# Mutations in an antibody Fv against a Rhodococcus single-stranded DNA-binding protein

The target is single-stranded DNA-binding protein from Rhodococcus: MALANLSGKGFIIGEIELKFIGDRPVANFPVAFNKDKKNESTGQWEKDKSAVIRCAAWGPLAEFVKENFDAKTEIELSGEFYIRPYEKDGETRQSAELTVRTVSSPIPKRKSNNDAPADPWGSA

Starting Fv (each chain numbered sequentially, with heavy residues marked H:, light residues L: and target residues unprefixed): VH: EVQLQQSGAELVRAGSSVKMSCKASGYTFTNYAINWVKQRPGQGLEWIGYIYPGNGNTKYNEKFKGKTTLTVDKSSSTAYMQLRSLTSEDSAVYFCARAYFQYGTSALDYWGQGTTLTVSS VL: DIQMTQTTSSLSASLGDRVTISCRASQDIDDNVNWYQQKPDGTVSLLIYYASDLQSGVPSRFSGSGSGTDYSLTISNLEQEDIATYFCQQAFVYPFTFGGGTKLEIK

All structures and effects on binding are computed predictions, not measurements.

Round 1. Here H:Tyr32 to Phe in CDR-H1, together with H:Tyr52 to Asn in CDR-H2, lowers predicted binding. H:Tyr52 originally rests against Phe64, Asn68 and Phe69, whereas H:Tyr32 only grazes Ile107. The variant cannot be placed reliably on the target. Removing a ring from beside two target phenylalanines is a plausible cause, but the effects of the two mutations cannot be separated. The starting Fv remains the working design.

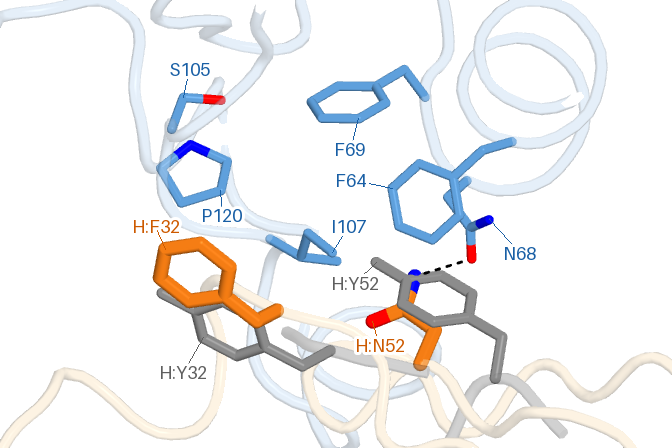
H:Tyr52 to Asn and H:Tyr32 to Phe, with old side chains in gray, new ones in orange and target residues, including Phe64, Asn68, Phe69 and Ile107, in blue. Each close-up shows one of several predicted models, with close polar atoms joined by dashes; the discussion ignores those that don't recur across predictions.

Round 2. In our computational screen, L:Val93 to Arg in CDR-L3 is predicted to strengthen binding. Valine brushes Pro60, and arginine extends this light contact to Asp23 and Glu63. A positive charge probably suits these acidic neighbours, although it forms no salt bridge. Elsewhere, H:Tyr52 and H:Asn55 gain hydrogen bonds to the backbones of Ser105 and Asn68, respectively, and H:Gln102 settles against Arg101. H:Asn31 loses its packing with Ser105, and H:Lys59 its salt bridge with Glu63. The mutation joins the working design.

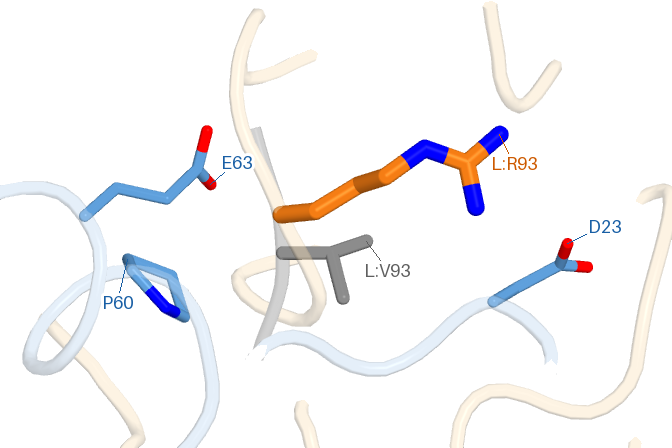
L:Val93 to Arg, shown with target Asp23, Pro60 and Glu63.

Round 3. It seems from the prediction that the L:Gln27 to His variant binds about as strongly as the working design. Either side chain at this CDR-L1 position only skims Asp23, which suggests a peripheral role. A salt bridge appears between L:Arg93 and Asp23 without evident benefit, and glutamine stays.

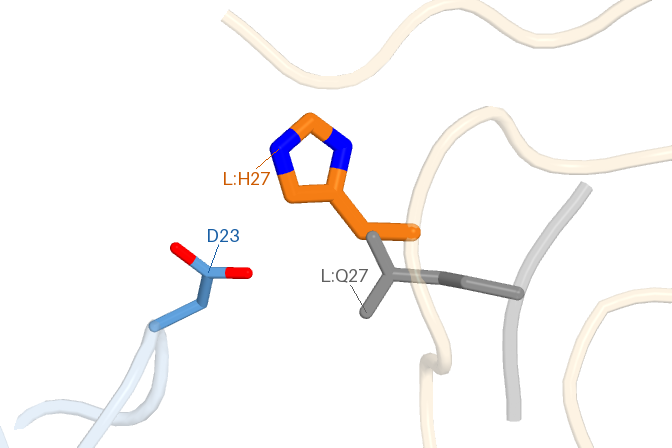
L:Gln27 to His, shown with target Asp23.

Round 4. Here H:Phe101 to Tyr in CDR-H3 lowers modelled binding. Phenylalanine lies against Pro60, Leu61 and Phe64, a nonpolar patch on a target helix, and the variant yields no dependable bound arrangement. The added hydroxyl may be costly to accommodate in such surroundings. Phenylalanine is retained.

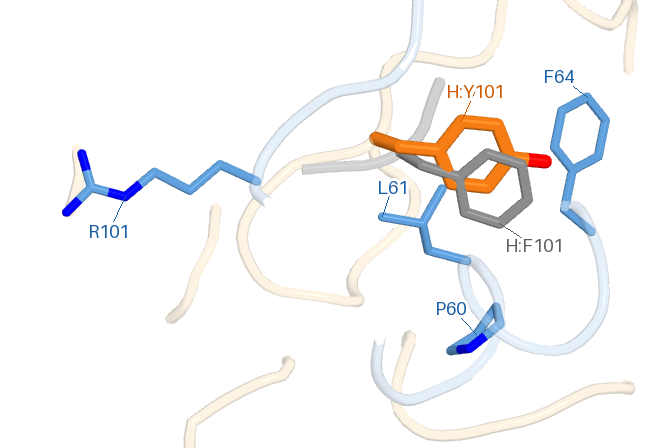
H:Phe101 to Tyr, shown with target Pro60, Leu61, Phe64 and Arg101.

Round 5. In our screen, H:Asn57 to Arg in CDR-H2, combined with H:Gly104 to Val in CDR-H3, is predicted to weaken binding greatly. H:Asn57 hydrogen-bonds to Asn68 and the backbone of Glu67, while H:Gly104 lightly touches the stretch from Trp58 to Leu61. The variant's position on the target is uncertain. Lost hydrogen bonds, crowding by the branched valine or both could be responsible. Neither mutation is kept.

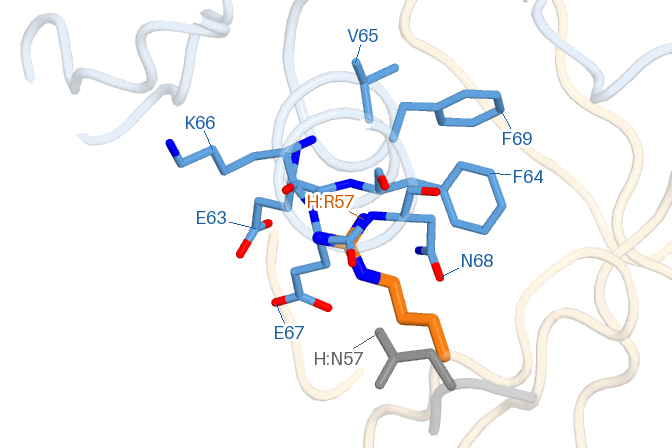
H:Asn57 to Arg, with the variant overlaid on the earlier design's pose beside target residues Glu63 through Phe69.

Round 6. The L:Asn32 to Phe variant appears, as modelled, to bind less strongly than the working design. This CDR-L1 asparagine just reaches Arg24, whereas phenylalanine finds no consistent partner. H:Gly104 gains a backbone-to-backbone hydrogen bond with Leu61, but packing is lost between H:Gln102 and Arg101 and between H:Tyr103 and Glu80. The cost may therefore arise indirectly, through CDR-H3. The mutation is dropped.

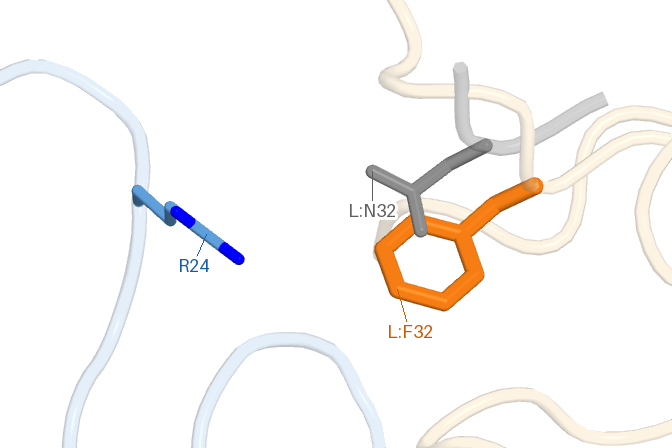
L:Asn32 to Phe, shown with target Arg24.

Round 7. Here H:Gly104 to Arg keeps predicted binding steady. Where glycine makes only glancing contacts, arginine leans on Trp58 but brings its positive charge near Arg24. L:Asp30 gains packing with Arg24, and L:Arg93 a salt bridge with Asp23, while H:Gln102 and H:Tyr103 lose the same contacts as in round 6. The gains and losses plausibly cancel, and glycine stays.

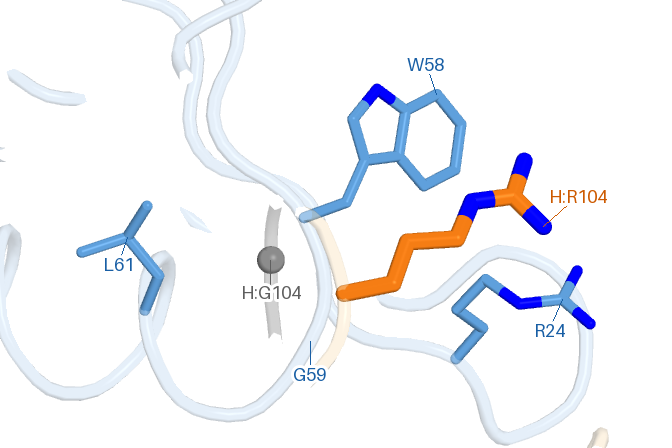
H:Gly104 to Arg, shown with target Arg24, Trp58, Gly59 and Leu61.

Round 8. In our screen, H:Tyr50 to Leu in CDR-H2 is predicted to weaken binding sharply. Tyrosine engages the target helix in two ways, packing against Phe64 and hydrogen-bonding to Glu67 and Asn68. No reliable complex emerges with leucine, possibly because it is shorter and has no polar group for those bonds. The working design is unchanged.

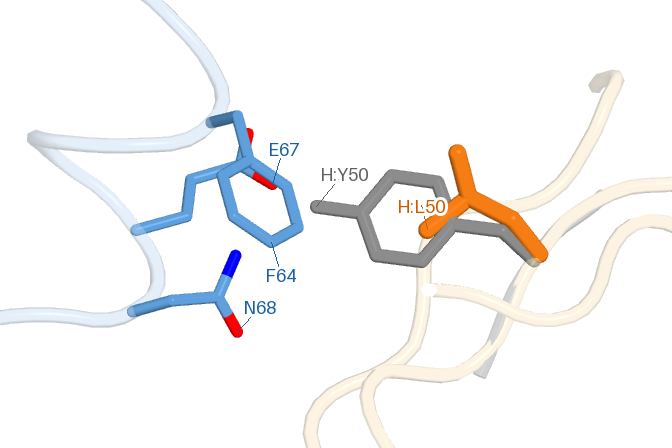
H:Tyr50 to Leu, overlaid on the earlier design's pose with target Phe64, Glu67 and Asn68.

Round 9. It seems from the computation that the H:Tyr50 to Ala variant binds far less strongly than the working design. Its placement is again unresolved. Alanine cannot supply tyrosine's hydrogen bonds and is unlikely to reach Phe64, so the result points to missing interactions more than to an awkward fit peculiar to leucine. Tyrosine stays.

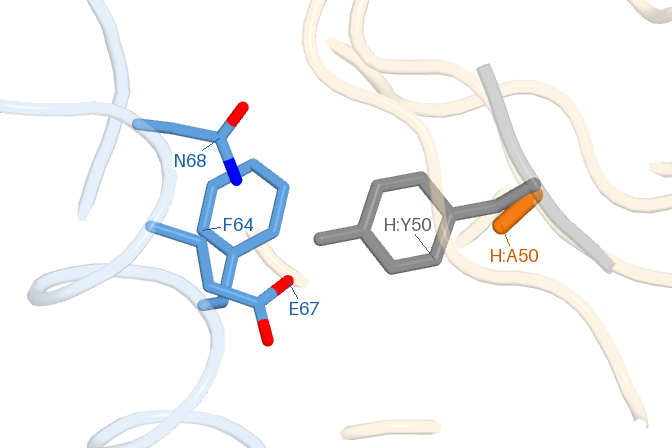
H:Tyr50 to Ala, overlaid on the earlier design's pose with target Phe64, Glu67 and Asn68.

Round 10. Here H:Gln102 to Asn in CDR-H3 raises predicted binding by a large margin. Glutamine rests against Arg101, on a target strand, and asparagine keeps that contact while adding a hydrogen bond to the same residue. Being one methylene shorter probably positions the amide better. The gain comes even though Glu67 loses both its hydrogen bond with H:Tyr50 and its salt bridge with H:Lys59. The mutation is carried forward.

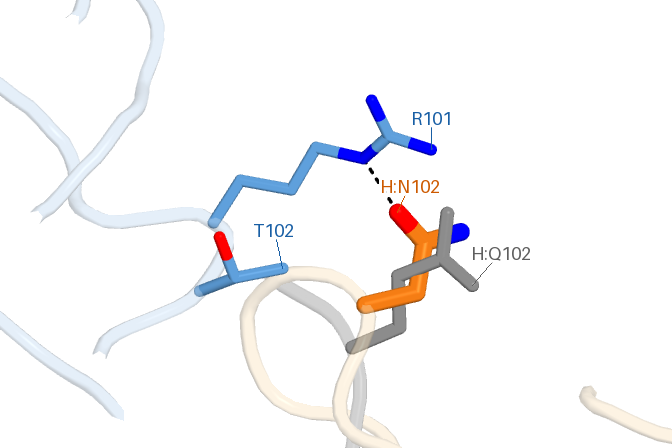
H:Gln102 to Asn, shown with target Arg101 and Thr102.

Round 11. In our screen, H:Tyr50 to Phe is predicted to weaken binding severely. In the working design, tyrosine still contacts Phe64 and hydrogen-bonds to Asn68. Phenylalanine lacks only the hydroxyl, yet the variant has no well-defined binding mode. Leucine and alanine also lack this group, suggesting that its bond to Asn68 is important. The mutation is discarded.

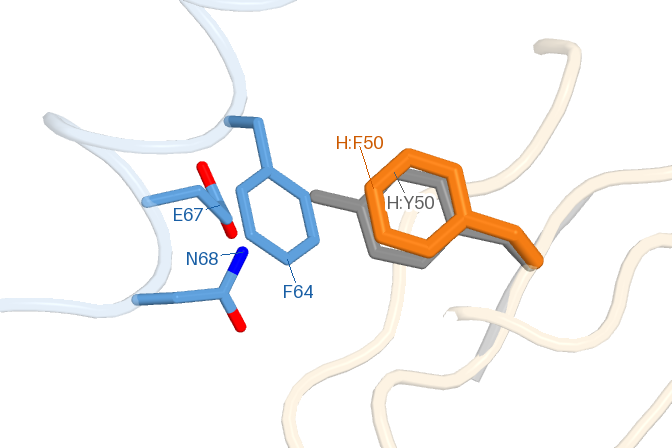
H:Tyr50 to Phe, overlaid on the earlier design's pose with target Phe64, Glu67 and Asn68.

Round 12. The H:Phe101 to Tyr variant, now made with H:Asn102 present, seems in the prediction to bind less strongly than the working design. Tyrosine meets Pro60, Leu61 and Phe64 as phenylalanine does, so the contacts alone do not explain the loss. A penalty for a hydroxyl near nonpolar residues would fit both this result and round 4. Phenylalanine stays.

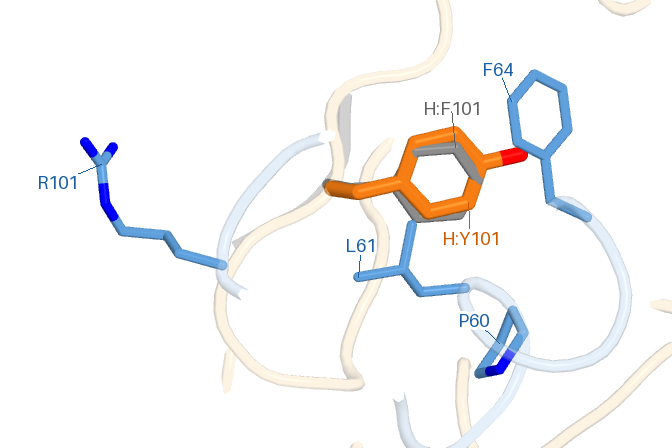
H:Phe101 to Tyr, shown with target Pro60, Leu61, Phe64 and Arg101.

Round 13. Here H:Asn55 to Ser and H:Lys59 to Tyr, both in CDR-H2, together raise computed binding. H:Asn55 hydrogen-bonds to the side chain and backbone of Asn68; the smaller serine gives up the backbone bond, keeps the other and packs against the residue. H:Lys59 by now has no stable target contact, and tyrosine lightly touches Glu63 and Glu67. H:Ser106 loses its packing with Pro60. A closer fit along the helix may explain the gain, but neither mutation can be credited alone. Both are kept.

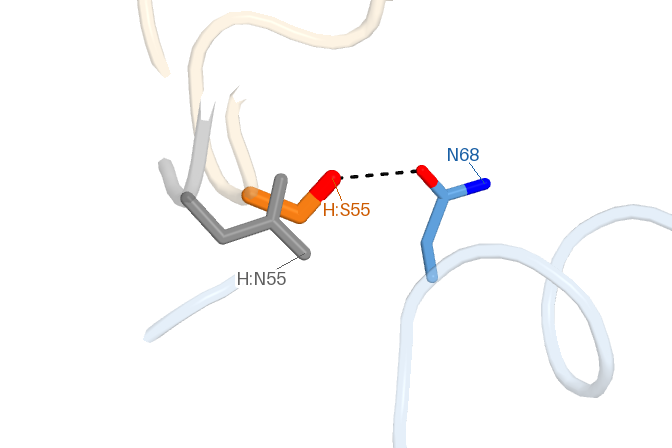
H:Asn55 to Ser, shown with target Asn68.

Round 14. In our screen, L:Tyr94 to Ile in CDR-L3 is predicted to weaken binding greatly. Tyrosine lies against Pro60 and Glu63, and its backbone hydrogen-bonds to Glu63. The variant cannot be positioned with confidence. Branched isoleucine may fail to cover the surface that the flat ring does, or may disturb the backbone bond. Tyrosine is retained.

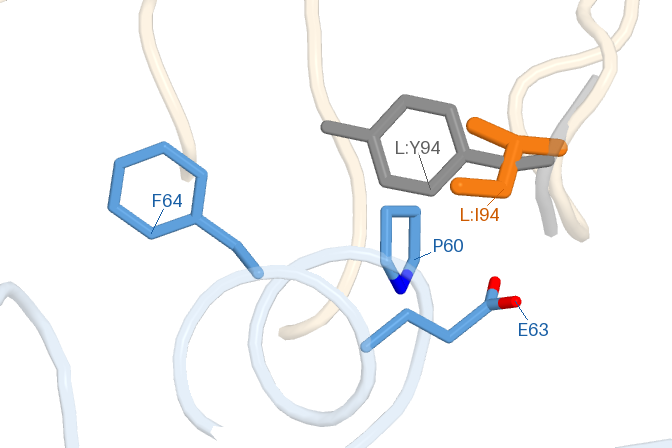
L:Tyr94 to Ile, overlaid on the earlier design's pose with target Pro60, Glu63 and Phe64.

The best design comes from round 13 and carries L:Val93 to Arg, H:Gln102 to Asn, H:Asn55 to Ser and H:Lys59 to Tyr. It is predicted to bind far better than the starting Fv, with a confidently modelled interface.

Final sequence: VH: EVQLQQSGAELVRAGSSVKMSCKASGYTFTNYAINWVKQRPGQGLEWIGYIYPGSGNTYYNEKFKGKTTLTVDKSSSTAYMQLRSLTSEDSAVYFCARAYFNYGTSALDYWGQGTTLTVSS VL: DIQMTQTTSSLSASLGDRVTISCRASQDIDDNVNWYQQKPDGTVSLLIYYASDLQSGVPSRFSGSGSGTDYSLTISNLEQEDIATYFCQQAFRYPFTFGGGTKLEIK

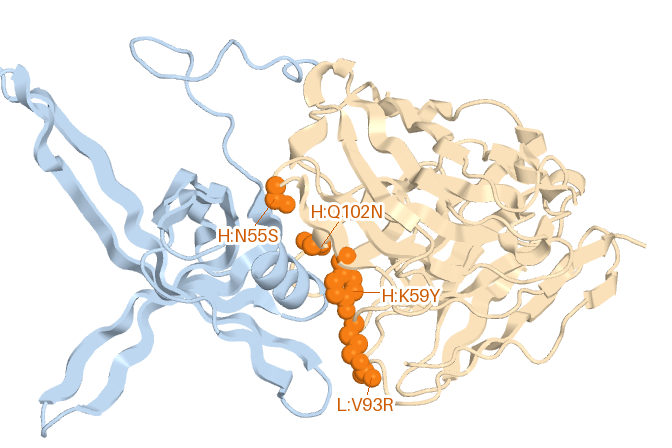
The whole final complex, with the target in pale blue, the binder in pale orange and side chains that differ from the start as orange spheres.

Against this target, the predictions favor aromatic side chains along the helix from Pro60 to Asn68, supplied by H:Tyr50, H:Tyr52, H:Phe101, L:Tyr94 and L:Phe96. The choice of ring matters: tyrosine is preferred at H:50, where its hydroxyl reaches Asn68, and phenylalanine at H:101, which faces nonpolar residues. They also favor compact polar residues, most clearly H:Asn102 against Arg101, next to the backbone pairing of H:Tyr103 with that strand. H:Ser55 and H:Asn57 provide hydrogen bonds at the end of the helix. Arginine is preferred to valine at L:93, where it rests against Pro25 in the final model.

The predictions disfavor removing the hydroxyl at H:50, adding one at H:101, replacing the ring at L:94 with isoleucine and placing phenylalanine at L:32. Asparagine at H:52, phenylalanine at H:32, arginine at H:57 and valine at H:104 also warrant caution, although each is tested only as part of a pair.